The target is thiamine-phosphate synthase from Staphylococcaceae.

Target sequence: MNKNILRLYLIAASSSFENPLKDLETAFKSGVTCFQLREKGDNIKSGQELLDFALEVKALCKKYAVTFIVNDNAELAESVEADGIHIGQDDVKPELLPEYFSDKIIGLSVGNLNELKKSSLDRVSYLGIGPVYSTLSKADAGEAIGTEGLKEVVQQTALPTAAIGGITEKNYKDCLESGADGICVISAITGSDNIEQTVTALLQ

Starting nanobody, numbered sequentially along the chain: QVQLQESGGGLVQPGGSLRLSCAASGSSVSILIMGWYRQPPGKQREWVATIGINGRISYADSVKGRFAISRDNAKNTVYLQMNDLKPEDTAVYYCNARLGGDESWGQGTQVTVSS

A model of the two together, with the target as the first chain:
Amino acid sequence: MNKNILRLYLIAASSSFENPLKDLETAFKSGVTCFQLREKGDNIKSGQELLDFALEVKALCKKYAVTFIVNDNAELAESVEADGIHIGQDDVKPELLPEYFSDKIIGLSVGNLNELKKSSLDRVSYLGIGPVYSTLSKADAGEAIGTEGLKEVVQQTALPTAAIGGITEKNYKDCLESGADGICVISAITGSDNIEQTVTALLQ
Amino acid sequence: QVQLQESGGGLVQPGGSLRLSCAASGSSVSILIMGWYRQPPGKQREWVATIGINGRISYADSVKGRFAISRDNAKNTVYLQMNDLKPEDTAVYYCNARLGGDESWGQGTQVTVSS
């Protein structure tokens, strides 16, 4: 996998923006390189409504050359022909994913060195490492590991890496200096008053 | 701020090839989302191809397999290689560059595919 895909990795749900398709288009047009649809939390879509939304997101990703990842939901990812799937430590293991994913991007969350050591990585394309800083954006986030914890995991893998958790315009460079290939953000963009300006700043 | 100048258009027979160039100034193409769009006679401008800042390439279905976008950072130029050209590829072709909210368009170059 080309590690430059991870340079600026946005995670959001349909409910993360007031006008999700317009706001996602602004983010993609401004330079987001990878997008994960993570439909969790409050006011989420399901069924046909989720499928229709994901298809519209897929079309935007294609138009702006954004890699499209679906969180956890293998059936949705296959149905919309996503570029890949992202899974956590408590999700289905990479080797058990349907045949559709045999040539797709598979991302795995790791929160520390112990999780890295216990993980089966043969089919994994990239790691999401965190949370680096304290965050409320994911209700199931573990304890923050800091840039030293990030660096420790990065040094023990040859896989492409994206840092995640509490990353902002003020601290993202420390993640890259720790050896991460990219940064992954949620609220820094979804809570931004000026998405275009925020994306531009995060790409400096 | 980014200035774009297309070149390489012309008249070509069906099945022929052309290579369009888009020279950029004011910013490096390596940090821009670069794209090609086209406006067929009497129709709205439509997307053709994109190369992202991560190097990811995408094509409209109508040109996939026949067209190739590429980037030369040393020349600060983006190309569109167009092979197996068809009459329906006749259009004014526009280069597009994006960085944050800044969007720039070239003036366009005419491609005419006719026997």

Every structure and outcome here comes from comparing computer predictions, and none has been measured.

In the first round, what does G52A do in the binder's CDR2 loop?

Result: computed binding goes up sharply, and this becomes the working design. G52 only grazes the target's A65, and alanine extends that light touch to Y64. Around it, the binder's W47 gains a hydrogen bond to the backbone of target K63, its N54 gains a backbone hydrogen bond to N4, and its S58 settles against A65. In exchange, N54 loses contact with I5 and its bond to the T33 backbone, and binder R98 leaves Y64. Alanine is less flexible than glycine, so it may steady the loop as well as fill a little space.

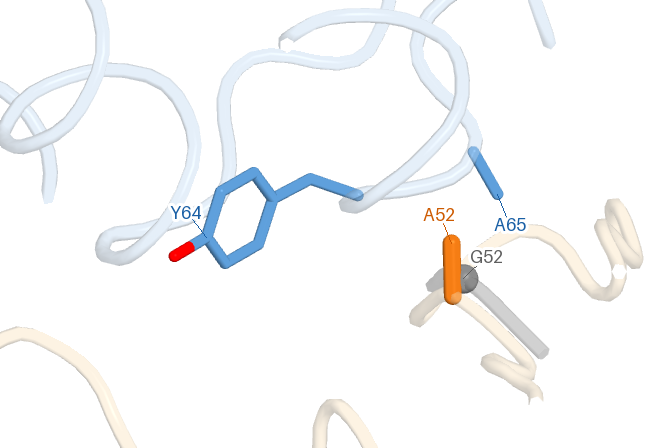
G52A beside target Y64 and A65, with the old side chain in gray, the new one in orange and target residues in blue. The close-ups each come from a single predicted structure, whose polar contacts are dashed; the text follows the consensus of the predictions, so the two can differ.

What happens with R56N, further along CDR2?

Result: the nanobody is less likely to bind, by the model, and R56 stays. Arginine lies against the target's A65 and T67, hydrogen-bonds to T67 and forms a salt bridge with D83. Asparagine keeps a bond to T67 and adds one to the A65 backbone, but it is short and neutral, and the salt bridge disappears. Binder N54 also loses its backbone bond to N4, while binder D102 comes near the like-charged E196. The new hydrogen bond apparently cannot repay these costs.

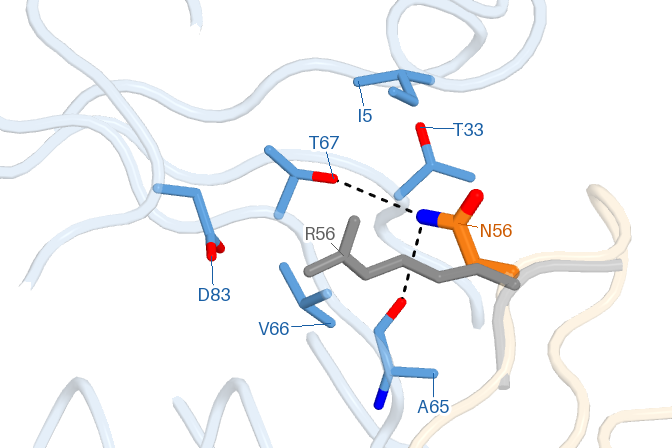
R56N with target I5, T33, A65, V66, T67 and D83.

How does the CDR2 pair N54I+R56T fare?

Result: computed binding falls steeply, and neither change is kept. The model cannot place this variant reliably, so we can only consider what is given up. N54 hydrogen-bonds with the target's N4 and touches T33, while R56 engages T67 and D83. Isoleucine has no polar side-chain group, and threonine has neither arginine's reach nor its charge. Either could matter, and this round cannot separate them.

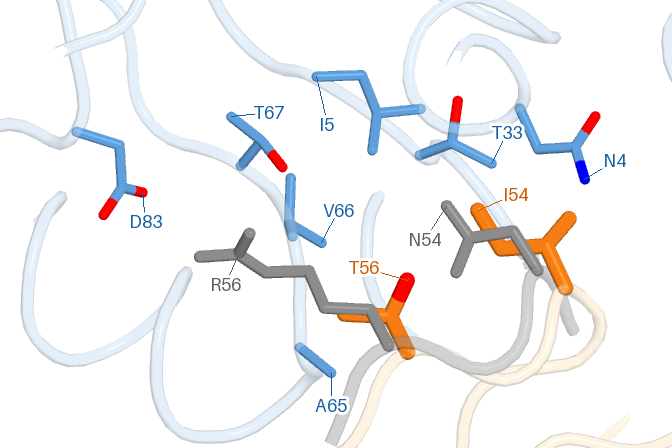
N54I+R56T with target N4, I5, T33, A65, V66, T67 and D83.

Turning to CDR1, what comes of L32F?

Result: by the model, binding becomes much less likely, so L32 remains. Neither leucine nor phenylalanine makes a lasting contact with the target, and the only interface loss is the backbone bond from binder N54 to N4. The contacts do not explain so large a drop. Perhaps the ring disturbs the nanobody's own loops.

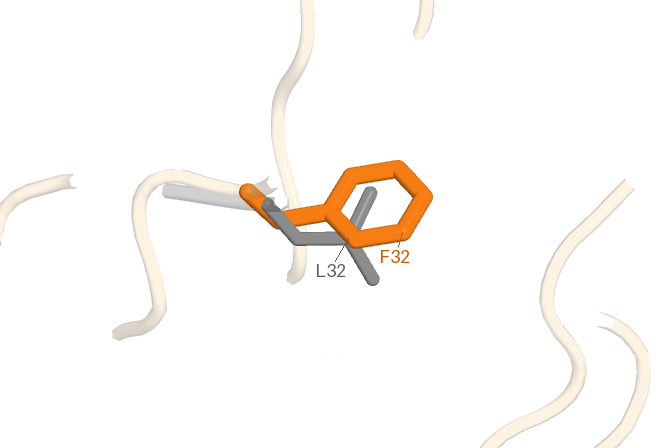
L32F, with no target residue near enough to be drawn.

What if we make T50D, at the start of CDR2?

Result: there is a large drop in computed binding, and the change is discarded. T50 hydrogen-bonds to the backbone of target K63 and rests against Y64 and A65. With aspartate, the model finds no dependable arrangement of the complex. Nearby lysines might seem to invite an acid, but threonine's polar partner here is the backbone. Aspartate normally cannot donate a side-chain hydrogen bond to a carbonyl, and its charge is costly to bury, which may explain the loss.

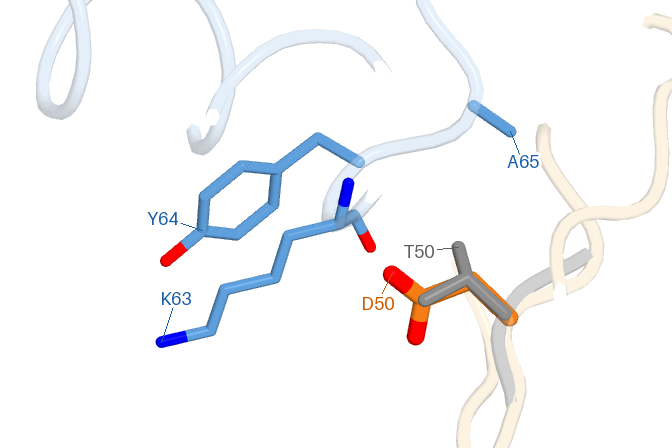
T50D laid onto the earlier design's pose, with target K63, Y64 and A65.

In CDR3, what is the effect of G101L?

Result: computed binding goes down, and the working design keeps G101. Glycine only skims the target's E196 and T200, whereas leucine presses against T26 and E196. Meanwhile the backbone bond between binder N54 and N4 is lost. Added contact need not help: a greasy side chain is a poor partner for glutamate, and the loop may depend on glycine's backbone freedom.

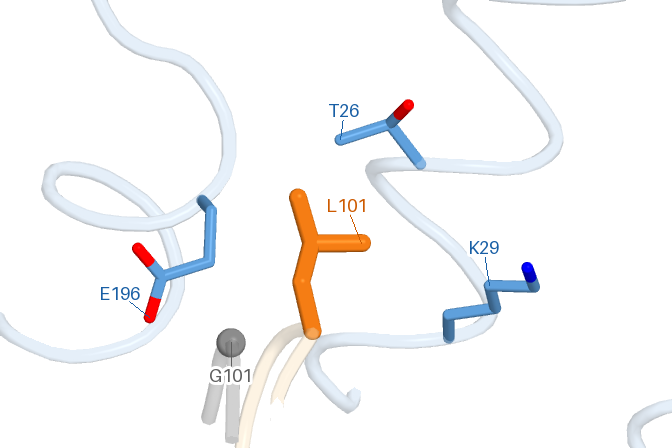
G101L with target T26, K29 and E196.

Staying in CDR3, what does R98V do?

Result: the model rates the nanobody more likely to bind, and R98V joins G52A in the working design. R98 lies against the target's K29, putting positive charge beside positive charge. Valine keeps the contact without the repulsion. Binder G101 now makes a backbone-to-backbone hydrogen bond with K29, and framework Y37 meets K63, although N54 leaves T33 and D102 nears the like charge of E196. A plausible reading is that a compact, neutral side chain lets CDR3 settle against the helix carrying K29.

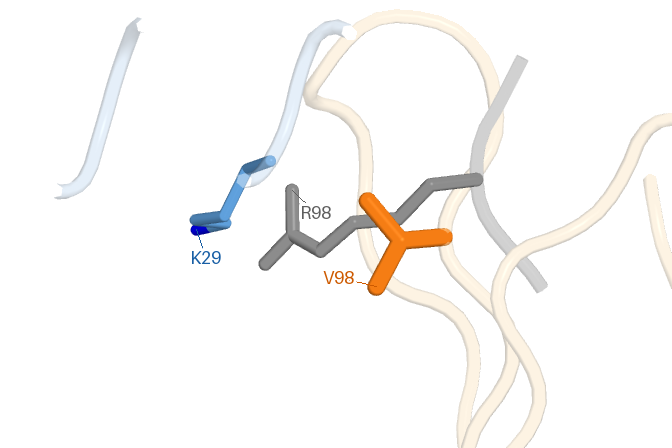
R98V beside target K29.

Back in CDR2, how does I57T compare?

Result: computed binding is essentially unchanged, so I57 stays. Both side chains only brush the target's A65, and the added contact between binder T50 and A65 brings no clear benefit. The position seems peripheral enough to accept either of these branched residues, polar or not.

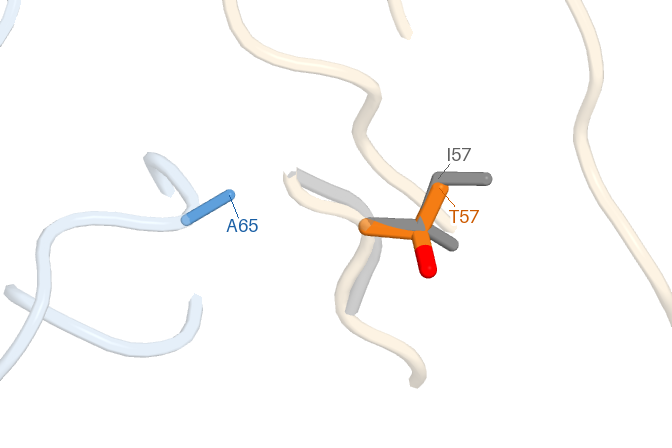
I57T beside target A65.

And what about S58M, one position along?

Result: binding is less likely in the model, and serine is retained. S58 touches the target's K62 and A65 and hydrogen-bonds to the K62 backbone. Methionine touches the same residues but loses that bond. This suggests that the small hydroxyl is worth more here than extra hydrophobic surface.

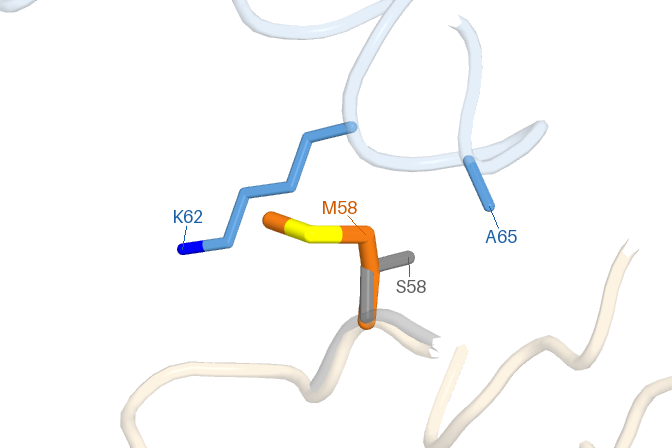
S58M with target K62 and A65.

What follows from T50N+V98L, which alters both CDR2 and CDR3?

Result: computed binding goes down a long way, and the pair is set aside. N50 preserves the hydrogen bond to the target's K63 backbone, but lies against K63 where threonine met Y64. L98 keeps K29 and reaches Y64 as well. Elsewhere, binder S58 gains a bond to the K63 backbone and loses its close fit against K62, while N54 regains T33. The reshuffling could reflect a poorer fit, but it does not clearly account for the size of the loss, and neither change can be blamed alone.

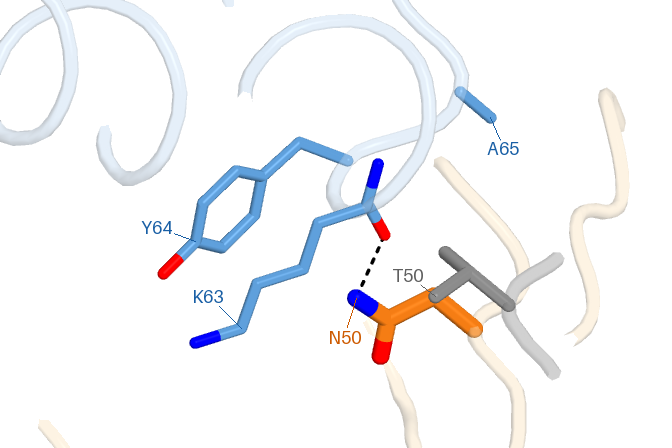
T50N with target K63, Y64 and A65.

Does G100T, in CDR3, make a difference?

Result: the nanobody is about as likely to bind as before, by the model, and G100 stays. Glycine and threonine alike sit at the fringe of the target's K29, S30, E196 and T200. There appears to be room for a small side chain, but threonine finds no firm partner.

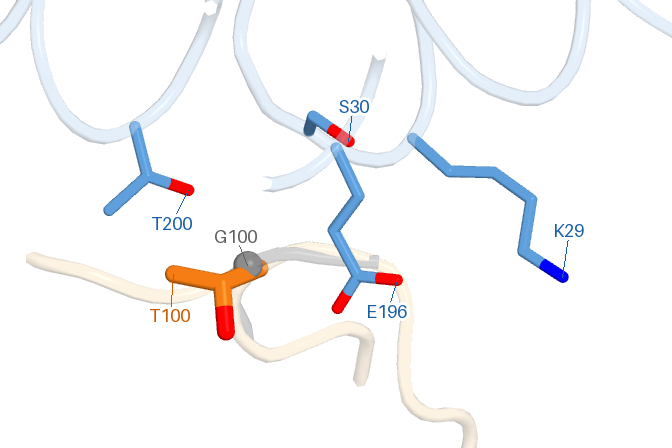
G100T with target K29, S30, E196 and T200.

Returning to CDR2, what does S58W bring?

Result: a steep fall in computed binding rules it out of the working design. The model no longer settles on a trustworthy placement for the nanobody. Tryptophan removes the hydroxyl that bonds to the target's K62 backbone and puts a large ring system where serine fits against K62 and A65. Crowding may therefore compound the loss of the bond already seen with methionine.

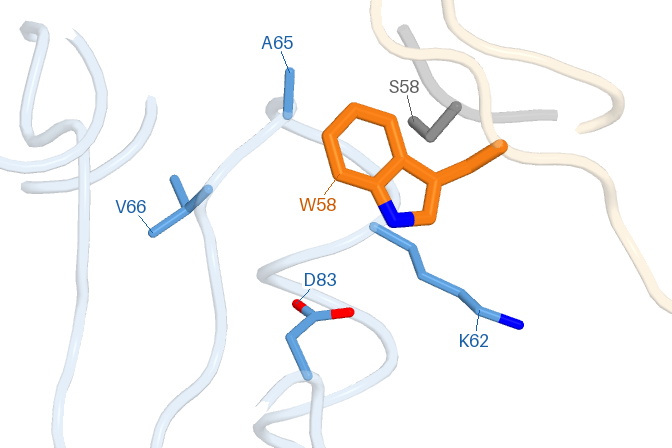
S58W with target K62, A65, V66 and D83.

What happens when the changes are S58M+V98E, in CDR2 and CDR3?

Result: the model makes binding far less likely, and both are dropped. M58 again lacks the bond to the target's K62 backbone. E98 touches K29 but forms no salt bridge with it, and binder G101 loses its backbone bond to K29, though N54 regains T33. Since S58M alone costs less, glutamate probably adds to the damage. Placing opposite charges near each other does not ensure that they pair.

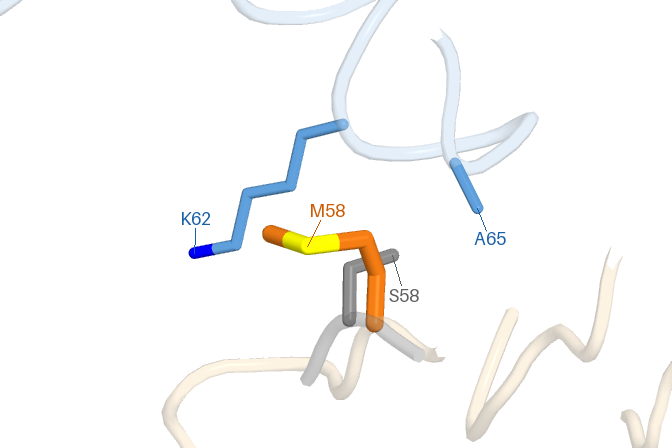
S58M with target K62 and A65.

How does the nanobody respond to S28P+I53P, in CDR1 and CDR2?

Result: computed binding goes up, and both prolines enter the working design. Neither position holds a steady contact with the target, before or after. Binder T50 gains contact with K63 and A65, while S58 gives up A65. Proline restricts the backbone, so the benefit may come from holding a loop in a useful shape. The contacts do not establish this, and we cannot tell which proline contributes.

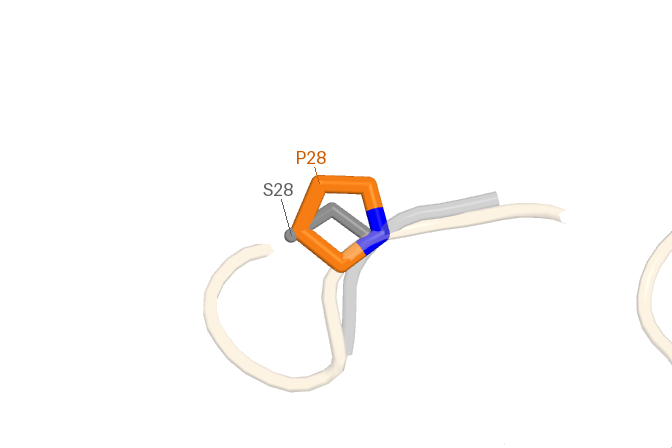
S28P, with no target residue close enough to appear.

What do we get from I33Y+R56K, also in CDR1 and CDR2?

Result: computed binding drops heavily, leaving the working design as it is. No reliable bound structure emerges. Binder I33 rests against the target's K29, where tyrosine may be too bulky. Lysine preserves the charge of R56 but lacks the broad guanidinium group that can help engage T67 and D83 together. Either change, or both, could be responsible.

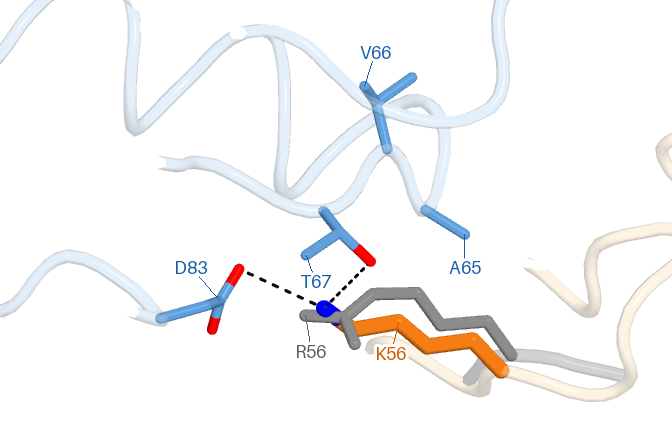
R56K with target A65, V66, T67 and D83.

The best design overall carries S28P+G52A+I53P+R98V. Its computed binding is far above that of the starting nanobody, and the model is confident in its interface.

Final sequence: QVQLQESGGGLVQPGGSLRLSCAASGSPVSILIMGWYRQPPGKQREWVATIAPNGRISYADSVKGRFAISRDNAKNTVYLQMNDLKPEDTAVYYCNAVLGGDESWGQGTQVTVSS

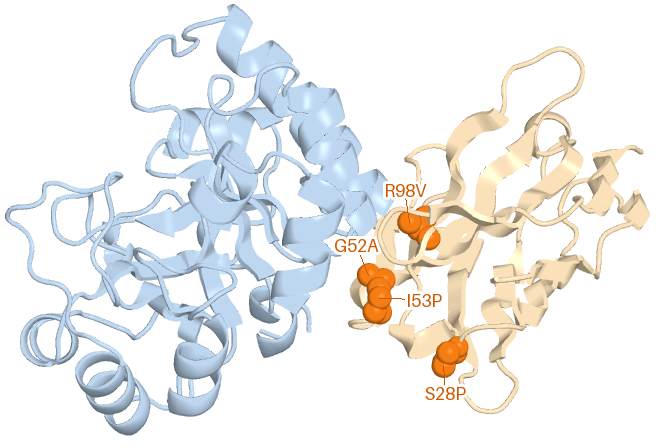
The whole final complex, with the target in pale blue, the binder in pale orange and the side chains that differ from the start as orange spheres.

What, then, does this target want from a binder? The predictions favor a close fit along its stretch from K62 to T67. The binder's small hydroxyl residues T50 and S58 bond to the backbone of K63 and K62, with alanine preferred to glycine at nearby position 52. Aromatic W47 and Y37 lie against the lysines, the Y59 backbone bonds to K62, and D61 pairs with that lysine's charge. Arginine is favored at 56, where it reaches both T67 and D83.

Around the target's K29, the predictions favor branched hydrophobic residues, I33 and V98, along with glycine at 101 for a backbone bond and E103 for a salt bridge. Away from direct contact, they favor the prolines at 28 and 53 as a pair, while 57 and 100 tolerate threonine without gain. They disfavor an acid at 50, bulk at 58, leucine at 101, phenylalanine at 32, trading away the charge and reach of R56, and arginine, or probably glutamate, at 98.